The target is a DUF2845 domain-containing protein from an unclassified Dyella, and the sequence shown may be just one domain of it. The binding site lies mostly on strands, where hydrophobic side chains sit among charged ones, and extends onto neighboring loops. The binder is a nanobody, numbered sequentially along its chain rather than by an antibody scheme.

Target sequence: MRRLVLMSVLALASVAAHAASTLRIGSQVLTVGESASRAIQLLGEPSFKEPIETRHGGYVGQRWQYQRENSQVTTLTVIGGKVTKIEELSN

Starting nanobody: QVQLQESGGGLVQPGGSLRLSCAASGSISSNDLMGWYRQAPGKQREPVAISGPGGLAIYAEPVKGRFTISRDNAQNKVYLQMNSLKPEDTAVYYCWLLEDGSTIASWGQGTQVTVSS

Here is the predicted structure of the unmutated complex.
Amino acid sequence: MRRLVLMSVLALASVAAHAASTLRIGSQVLTVGESASRAIQLLGEPSFKEPIETRHGGYVGQRWQYQRENSQVTTLTVIGGKVTKIEELSN
Amino acid sequence: QVQLQESGGGLVQPGGSLRLSCAASGSISSNDLMGWYRQAPGKQREPVAISGPGGLAIYAEPVKGRFTISRDNAQNKVYLQMNSLKPEDTAVYYCWLLEDGSTIASWGQGTQVTVSS
Repeated sequence: MRRLVLMSVLALASVAAHAASTLRIGSQVLTVGESASRAIQLLGEPSFKEPIETRHGGYVGQRWQYQRENSQVTTLTVIGGKVTKIEELSN
Repeated sequence: QVQLQESGGGLVQPGGSLRLSCAASGSISSNDLMGWYRQAPGKQREPVAISGPGGLAIYAEPVKGRFTISRDNAQNKVYLQMNSLKPEDTAVYYCWLLEDGSTIASWGQGTQVTVSS
């Protein structure tokens, strides 16, 4: 009798992120190039922020992760106060 | 990892132009983010321009309309064309590259731009 309960990690391996130029939030849209403050206005504070740094610790920007409904995850790359990339993780 | 080398800086009069180049030691993908930061003496490092997928180009407000970022992925280079230069543009300009899917960026050594009479 085996227990494979530990393999929540396996489900993650089957999911792919999709880059997009826009993100629809209800009747509104966030577009790549818009401000980080616009992103907070539409999506609120991110669930998680991860710094983007050089090998020597120089700061470049952040990745903002949003836990969306239906187990969707949206990741924004924020550099210079602007949204530079939108990635949607679909299940 | 990818190494970056900036060039093209120098001394220029107000109103003049310079073209900065950044050569990468490895391949640049169309999905990579690249850009320029600058740091003036005694100031915090600040963003200047960002190039991204699908022809994305984002500029800091002080340089909009004067600076143009471009890239040549086949030659592993990114450029910053700087027109109508002002004394306030005096800084060390740093190129950076963020490979798609990475949280670790490459950063160059910088090239000095001085705008003075």

Every structure and every verdict on binding here comes from computation, not measurement. Mutations are always in the nanobody, and each mutant is compared with the parent sequence, the best design up to that point.

## Mutant 1: positions 58 and 105

I to H at position 58 (CDR2) and A to H at position 105 (CDR3) give a large predicted loss. In the parent sequence, I58 rests on target G33, K82 and T84, while A105 touches target V60 and pairs backbones with E53. The mutant cannot be placed reliably. Polar rings may suit these packing positions poorly, though either could be responsible.

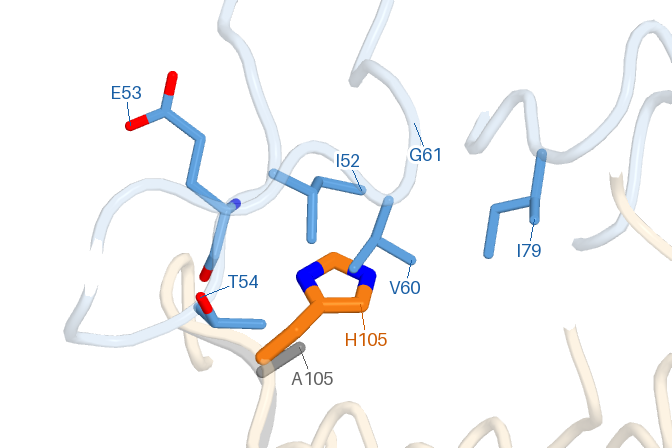
A to H at position 105, laid onto the parent's pose near target I52, E53, V60 and I79, with the old side chain gray, the new one orange and target residues blue. Dashes in these pictures mark polar contacts in a single prediction; the text counts only contacts that most of the models share.

## Mutant 2: positions 53 and 100

With P to T at position 53 (CDR2) and D to Y at position 100 (CDR3), predicted affinity decreases sharply. Both original residues meet target K85, proline by packing and aspartate through a salt bridge. No trustworthy pose emerges. Losing the charge pair may outweigh any relief from repulsion by nearby target E87, and losing proline may loosen CDR2.

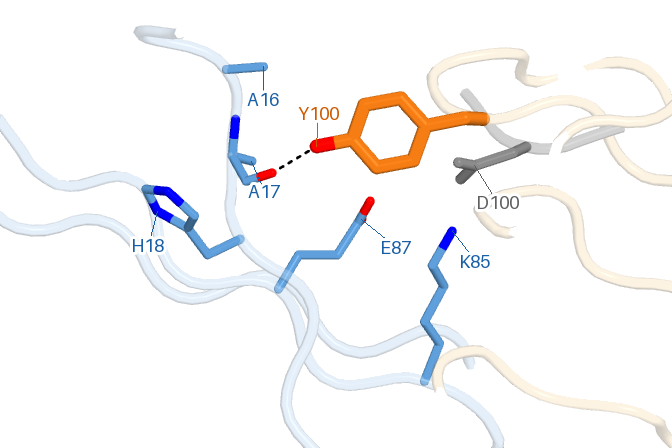
D to Y at position 100, with target K85 and E87.

## Mutant 3: positions 101 and 102

G to N at position 101 and S to R at position 102, both in CDR3, leave predicted affinity about the same. G101 only grazes target R63, and N101 makes no lasting contact. R102 keeps serine's hydrogen bond to R63, plausibly because it uses the backbone. Some CDR1 contacts with target T77 and K85 disappear, and the parent sequence stays.

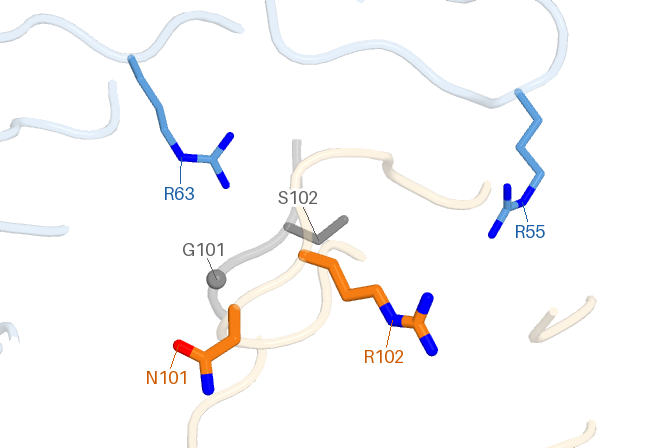
G to N at position 101 and S to R at position 102, with target R55 and R63.

## Mutant 4: positions 56 and 105

L to D at position 56 (CDR2) and A to M at position 105 bring a large predicted gain. D56 keeps leucine's contact with target V32, gives up T84 and adds a hydrogen bond to S21. M105 retains the contacts with target E53 and V60, which its longer, flexible side chain may cover better. Framework contacts with target V60 and G80 are lost. The credit cannot be divided, and both mutations enter the parent sequence.

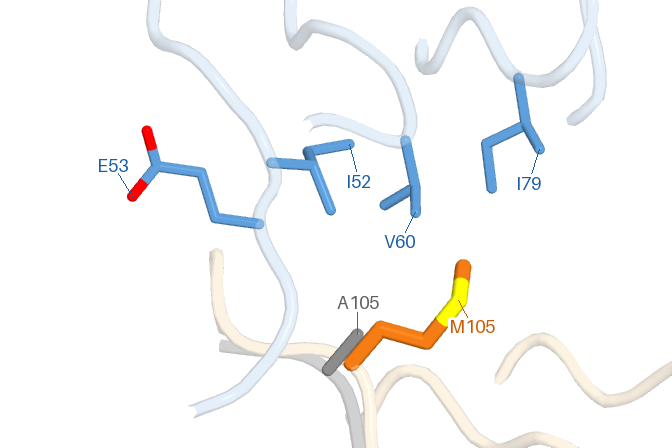
A to M at position 105, with target I52, E53, V60 and I79.

## Mutant 5: positions 56 and 104

Predicted affinity holds steady after D to T at position 56 and I to V at position 104 (CDR3). T56 still touches target V32 but lacks the bond to S21, which suggests that bond is dispensable. V104 only brushes target R55, where isoleucine packs. The parent sequence is kept.

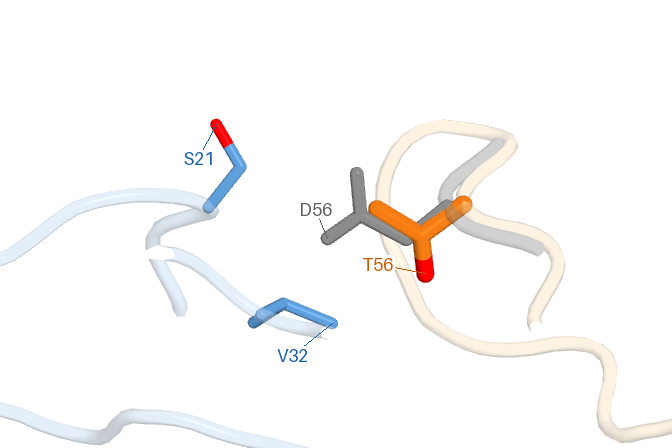
D to T at position 56, with target S21 and V32.

## Mutant 6: positions 56 and 105

D to R at position 56 and M to E at position 105 produce a large predicted loss. No dependable pose is found. Arginine reverses the charge and adds bulk beside target S21 and V32. Glutamate would bring a negative charge close to hydrophobic target V60 and acidic E53. Either could be costly.

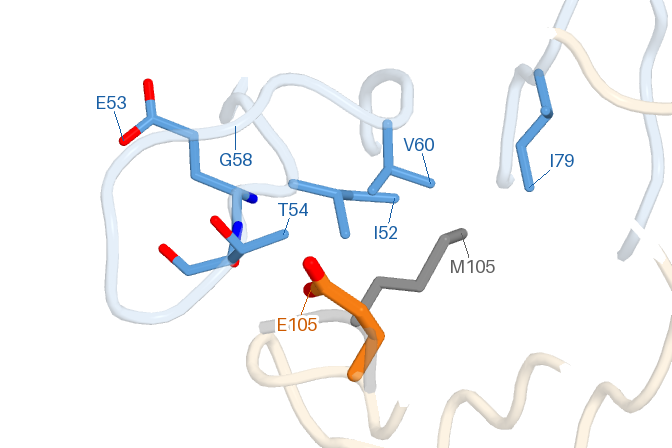
M to E at position 105, with target E53, V60 and I79.

## Mutant 7: positions 50 and 58

After I to D at position 50 and I to H at position 58, both in CDR2, predicted affinity decreases steeply. I50 normally lies against target I79 and T84, and I58 against V32, G33 and T84. The mutant's placement is uncertain. Burying aspartate is probably expensive, and H58 has now appeared in two large losses.

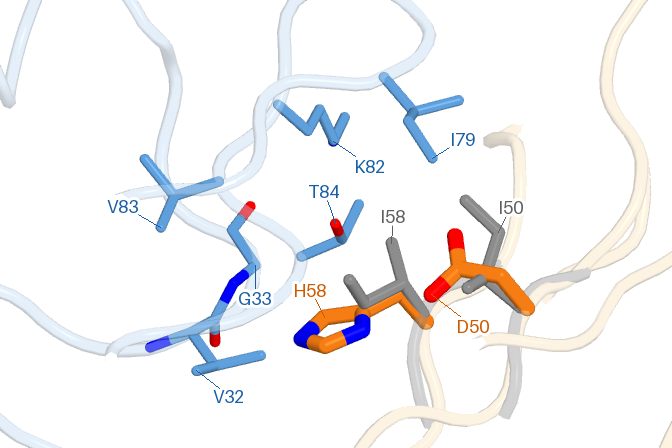
I to D at position 50 and I to H at position 58, laid onto the parent's pose near target V32, I79 and T84.

## Mutant 8: positions 58 and 98

I to L at position 58 and L to M at position 98 (CDR3) lead to a large predicted loss. The model gives no reliable complex, although both replacements stay hydrophobic. Shape may therefore matter where I58 meets target V32, G33 and T84, or where L98 meets target I52.

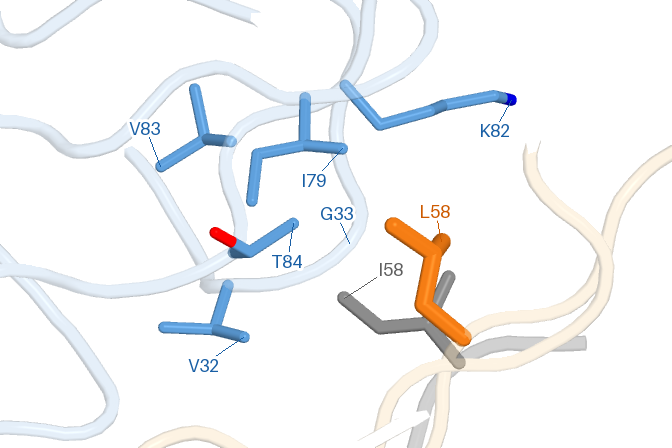
I to L at position 58, with target V32, G33 and T84.

## Mutant 9: positions 98 and 104

Predicted affinity decreases greatly with L to I at position 98 and I to N at position 104. There is no credible pose to inspect. Moving the side-chain branch at 98 may spoil the fit against target I52, while asparagine removes hydrophobic surface beside target R55.

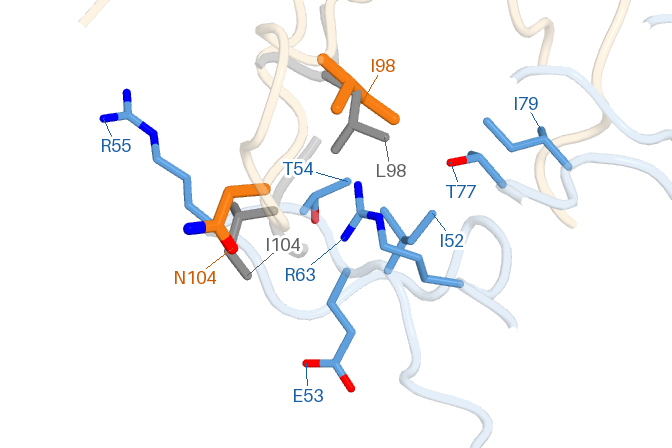
L to I at position 98 and I to N at position 104, with target I52 and R55.

## Mutant 10: positions 52 and 103

With G to A at position 52 (CDR2) and T to L at position 103 (CDR3), predicted affinity increases. A52 lightly touches target V32 and T84, where glycine has no steady contact. L103 preserves the backbone pairing with target E53 and the packing on E50, and also reaches R63. Charged side chains have nonpolar stems, which leucine can plausibly cover. M105 now contacts target I79 too. Both mutations are carried forward.

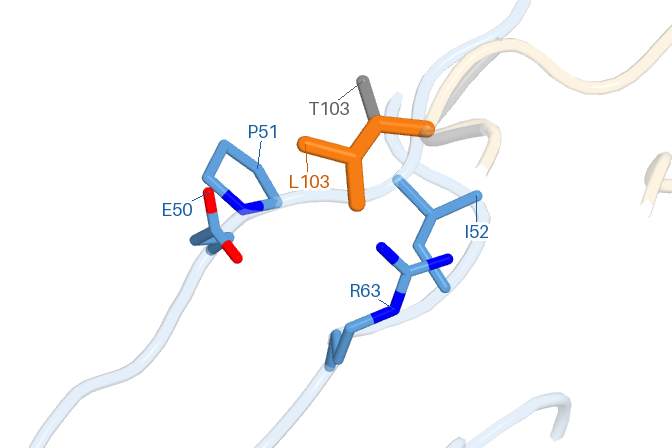
T to L at position 103, with target E50 and R63.

## Mutant 11: positions 56 and 105

D to L at position 56 and M to A at position 105 restore the starting residues and give a predicted loss. L56 touches target S21 and V32 without the hydrogen bond. A105 keeps its backbone pairing with target E53 but falls short of V60 and I79. Since T56 is tolerated without that bond, the lost methionine packing is a likely contributor.

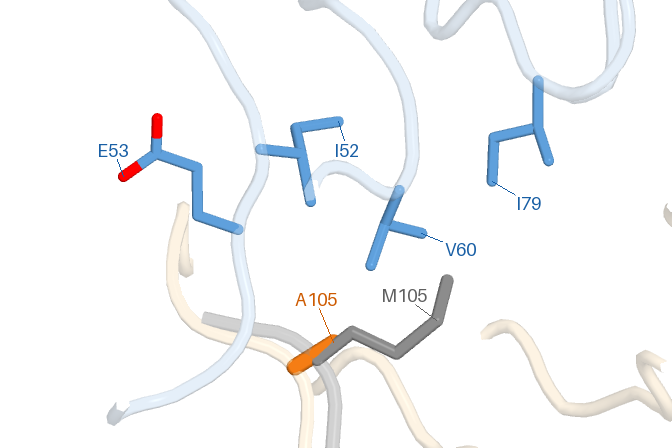
M to A at position 105, with target E53, V60 and I79.

## Mutant 12: positions 98 and 103

A large predicted loss follows L to M at position 98 and L to K at position 103. The complex cannot be modelled with confidence. Lysine might pair with target E50, but it would also approach positively charged R63. Methionine again replaces the leucine that fits against target I52, so the cause remains open.

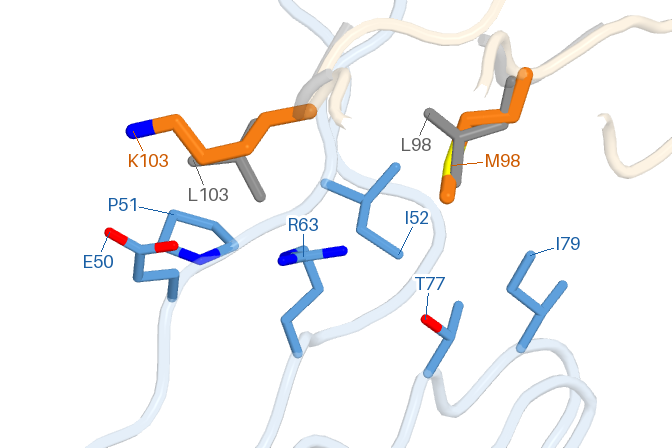
L to M at position 98 and L to K at position 103, with target E50, I52 and R63.

## Mutant 13: positions 103 and 105

L to T at position 103 and M to L at position 105 make predicted affinity decrease. Both keep their backbone bonds to target E53, but T103 no longer reaches R63 and L105 no longer reaches I79. The nanobody's S102 also loses its bond to target R63. Side-chain reach seems to matter along this strand.

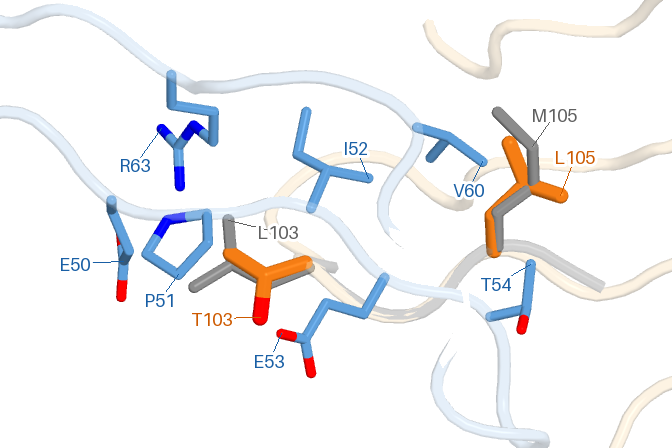
L to T at position 103 and M to L at position 105, with target E50, E53, V60 and R63.

## Mutant 14: positions 31 and 103

For N to T at position 31 (CDR1) and L to W at position 103, the result is a large predicted loss. T31 preserves the backbone bond to target K85. W103 still pairs with target E53 but stops packing on E50 and R63, and the nanobody's G101 loses a backbone bond to R63. The contacts suggest that tryptophan is too bulky here.

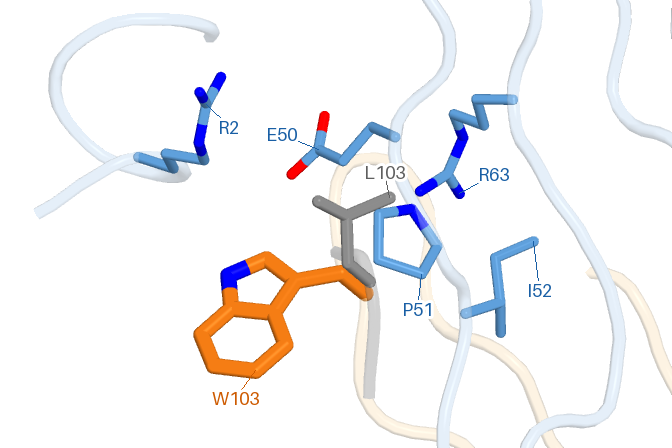
L to W at position 103, with target E50 and R63.

## Mutant 15: positions 54 and 57

G to L at position 54 and A to T at position 57, both in CDR2, yield a predicted gain. Neither original residue contacts the target steadily, and nor does T57. L54 settles against target A20, while the nanobody's P53 leaves A19. The new hydrophobic contact is the likelier explanation, though not isolated. Both mutations join the parent sequence.

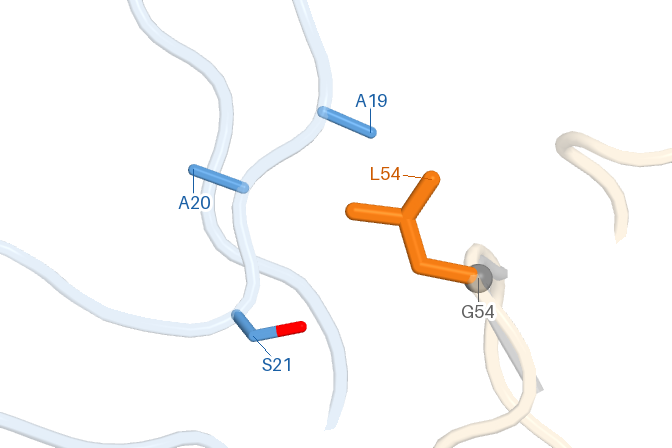
G to L at position 54, with target A19, A20 and S21.

## Mutant 16: positions 96 and 103

Predicted affinity decreases with W to S at position 96 (CDR3) and L to A at position 103. S96 loses tryptophan's contact with target I79, as does M105. A103 retains only the backbone pairing with target E53. New CDR2 contacts apparently fail to make up for the smaller side chains.

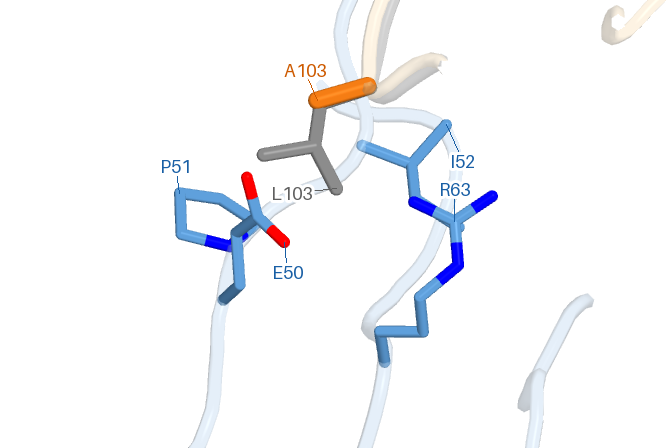
L to A at position 103, with target E50 and R63.

## Mutant 17: positions 50 and 96

I to T at position 50 and W to Y at position 96 make little difference to predicted affinity. T50 loses contact with target T84, and Y96 only skims I79, so these contacts appear to have some slack. Added CDR2 packing on target A19 and S21 may compensate. The parent sequence stands.

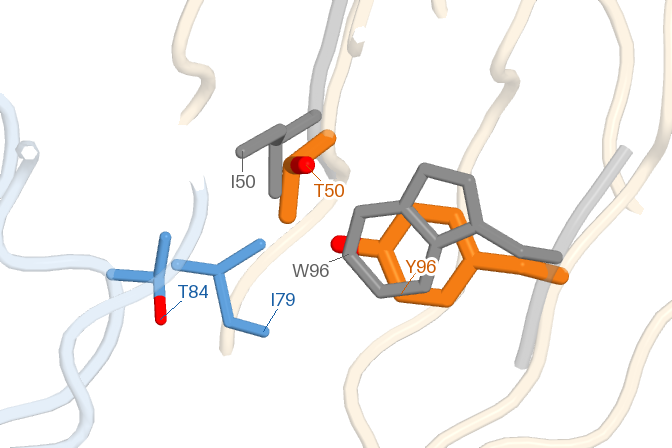
I to T at position 50 and W to Y at position 96, with target I79 and T84.

## Mutant 18: positions 56 and 104

D to L at position 56 and I to T at position 104 cause a large predicted loss. L56 trades the hydrogen bond to target S21 for packing, and G101 loses its bond to target R63. T104, like I104 in the current parent sequence, only grazes target E53, T54 and R55. These modest changes do not explain the size of the loss.

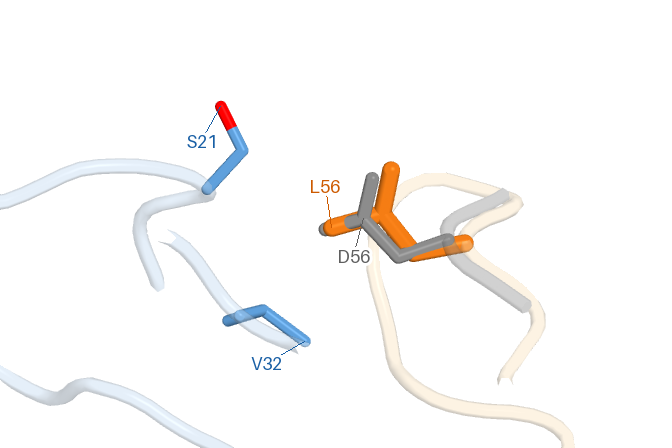
D to L at position 56, with target S21 and V32.

## Mutant 19: positions 58 and 100

With I to Q at position 58 and D to N at position 100, predicted affinity decreases markedly. No convincing pose results. Glutamine puts a polar group against target V32, G33 and T84. Asparagine keeps aspartate's shape but cannot form the salt bridge to target K85. Either change may be enough.

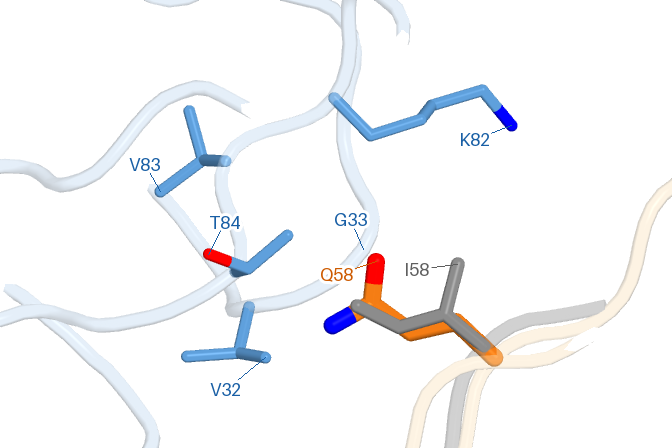
I to Q at position 58, laid onto the parent's pose near target V32, G33 and T84.

## The resulting design

The best design is mutant 15, with a confidently modelled interface and a large predicted gain over the start. It carries the new residues A52, L54, D56, T57, L103 and M105.

Final nanobody: QVQLQESGGGLVQPGGSLRLSCAASGSISSNDLMGWYRQAPGKQREPVAISAPLGDTIYAEPVKGRFTISRDNAQNKVYLQMNSLKPEDTAVYYCWLLEDGSLIMSWGQGTQVTVSS

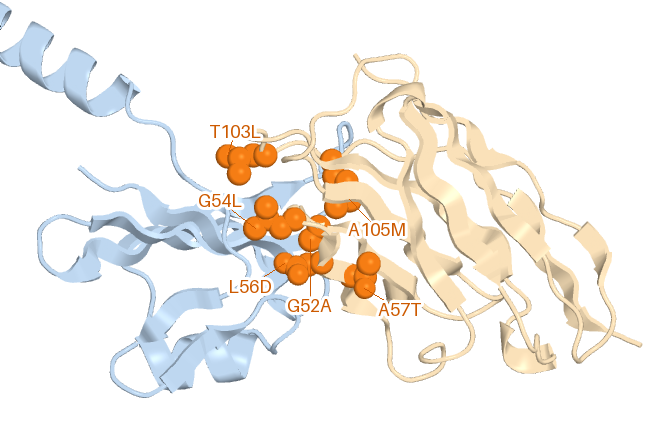
The final complex, with the target pale blue, the nanobody pale orange and side chains that differ from the start as orange spheres.

The predictions favor a CDR3 that pairs its backbone with target E53, flanked by hydrophobic side chains of suitable reach. That means leucine at 103 across target E50 and R63, methionine at 105 over V60 and I79, and leucine at 98 against I52. Aspartate at 100 supplies the charge partner for target K85. In CDR2, they favor isoleucine at 58 against target V32, G33 and T84, a small polar residue at 56 beside S21, and probably leucine at 54 against A20.

Positions 101 and 102 appear permissive, and threonine at 50 with tyrosine at 96 is tolerated. The predictions argue against replacing I58, L98 or D100, placing very small, bulky or charged residues at 103, shortening or charging 105, and putting polar residues at 104. Because the mutations come in pairs, each of these preferences remains an inference.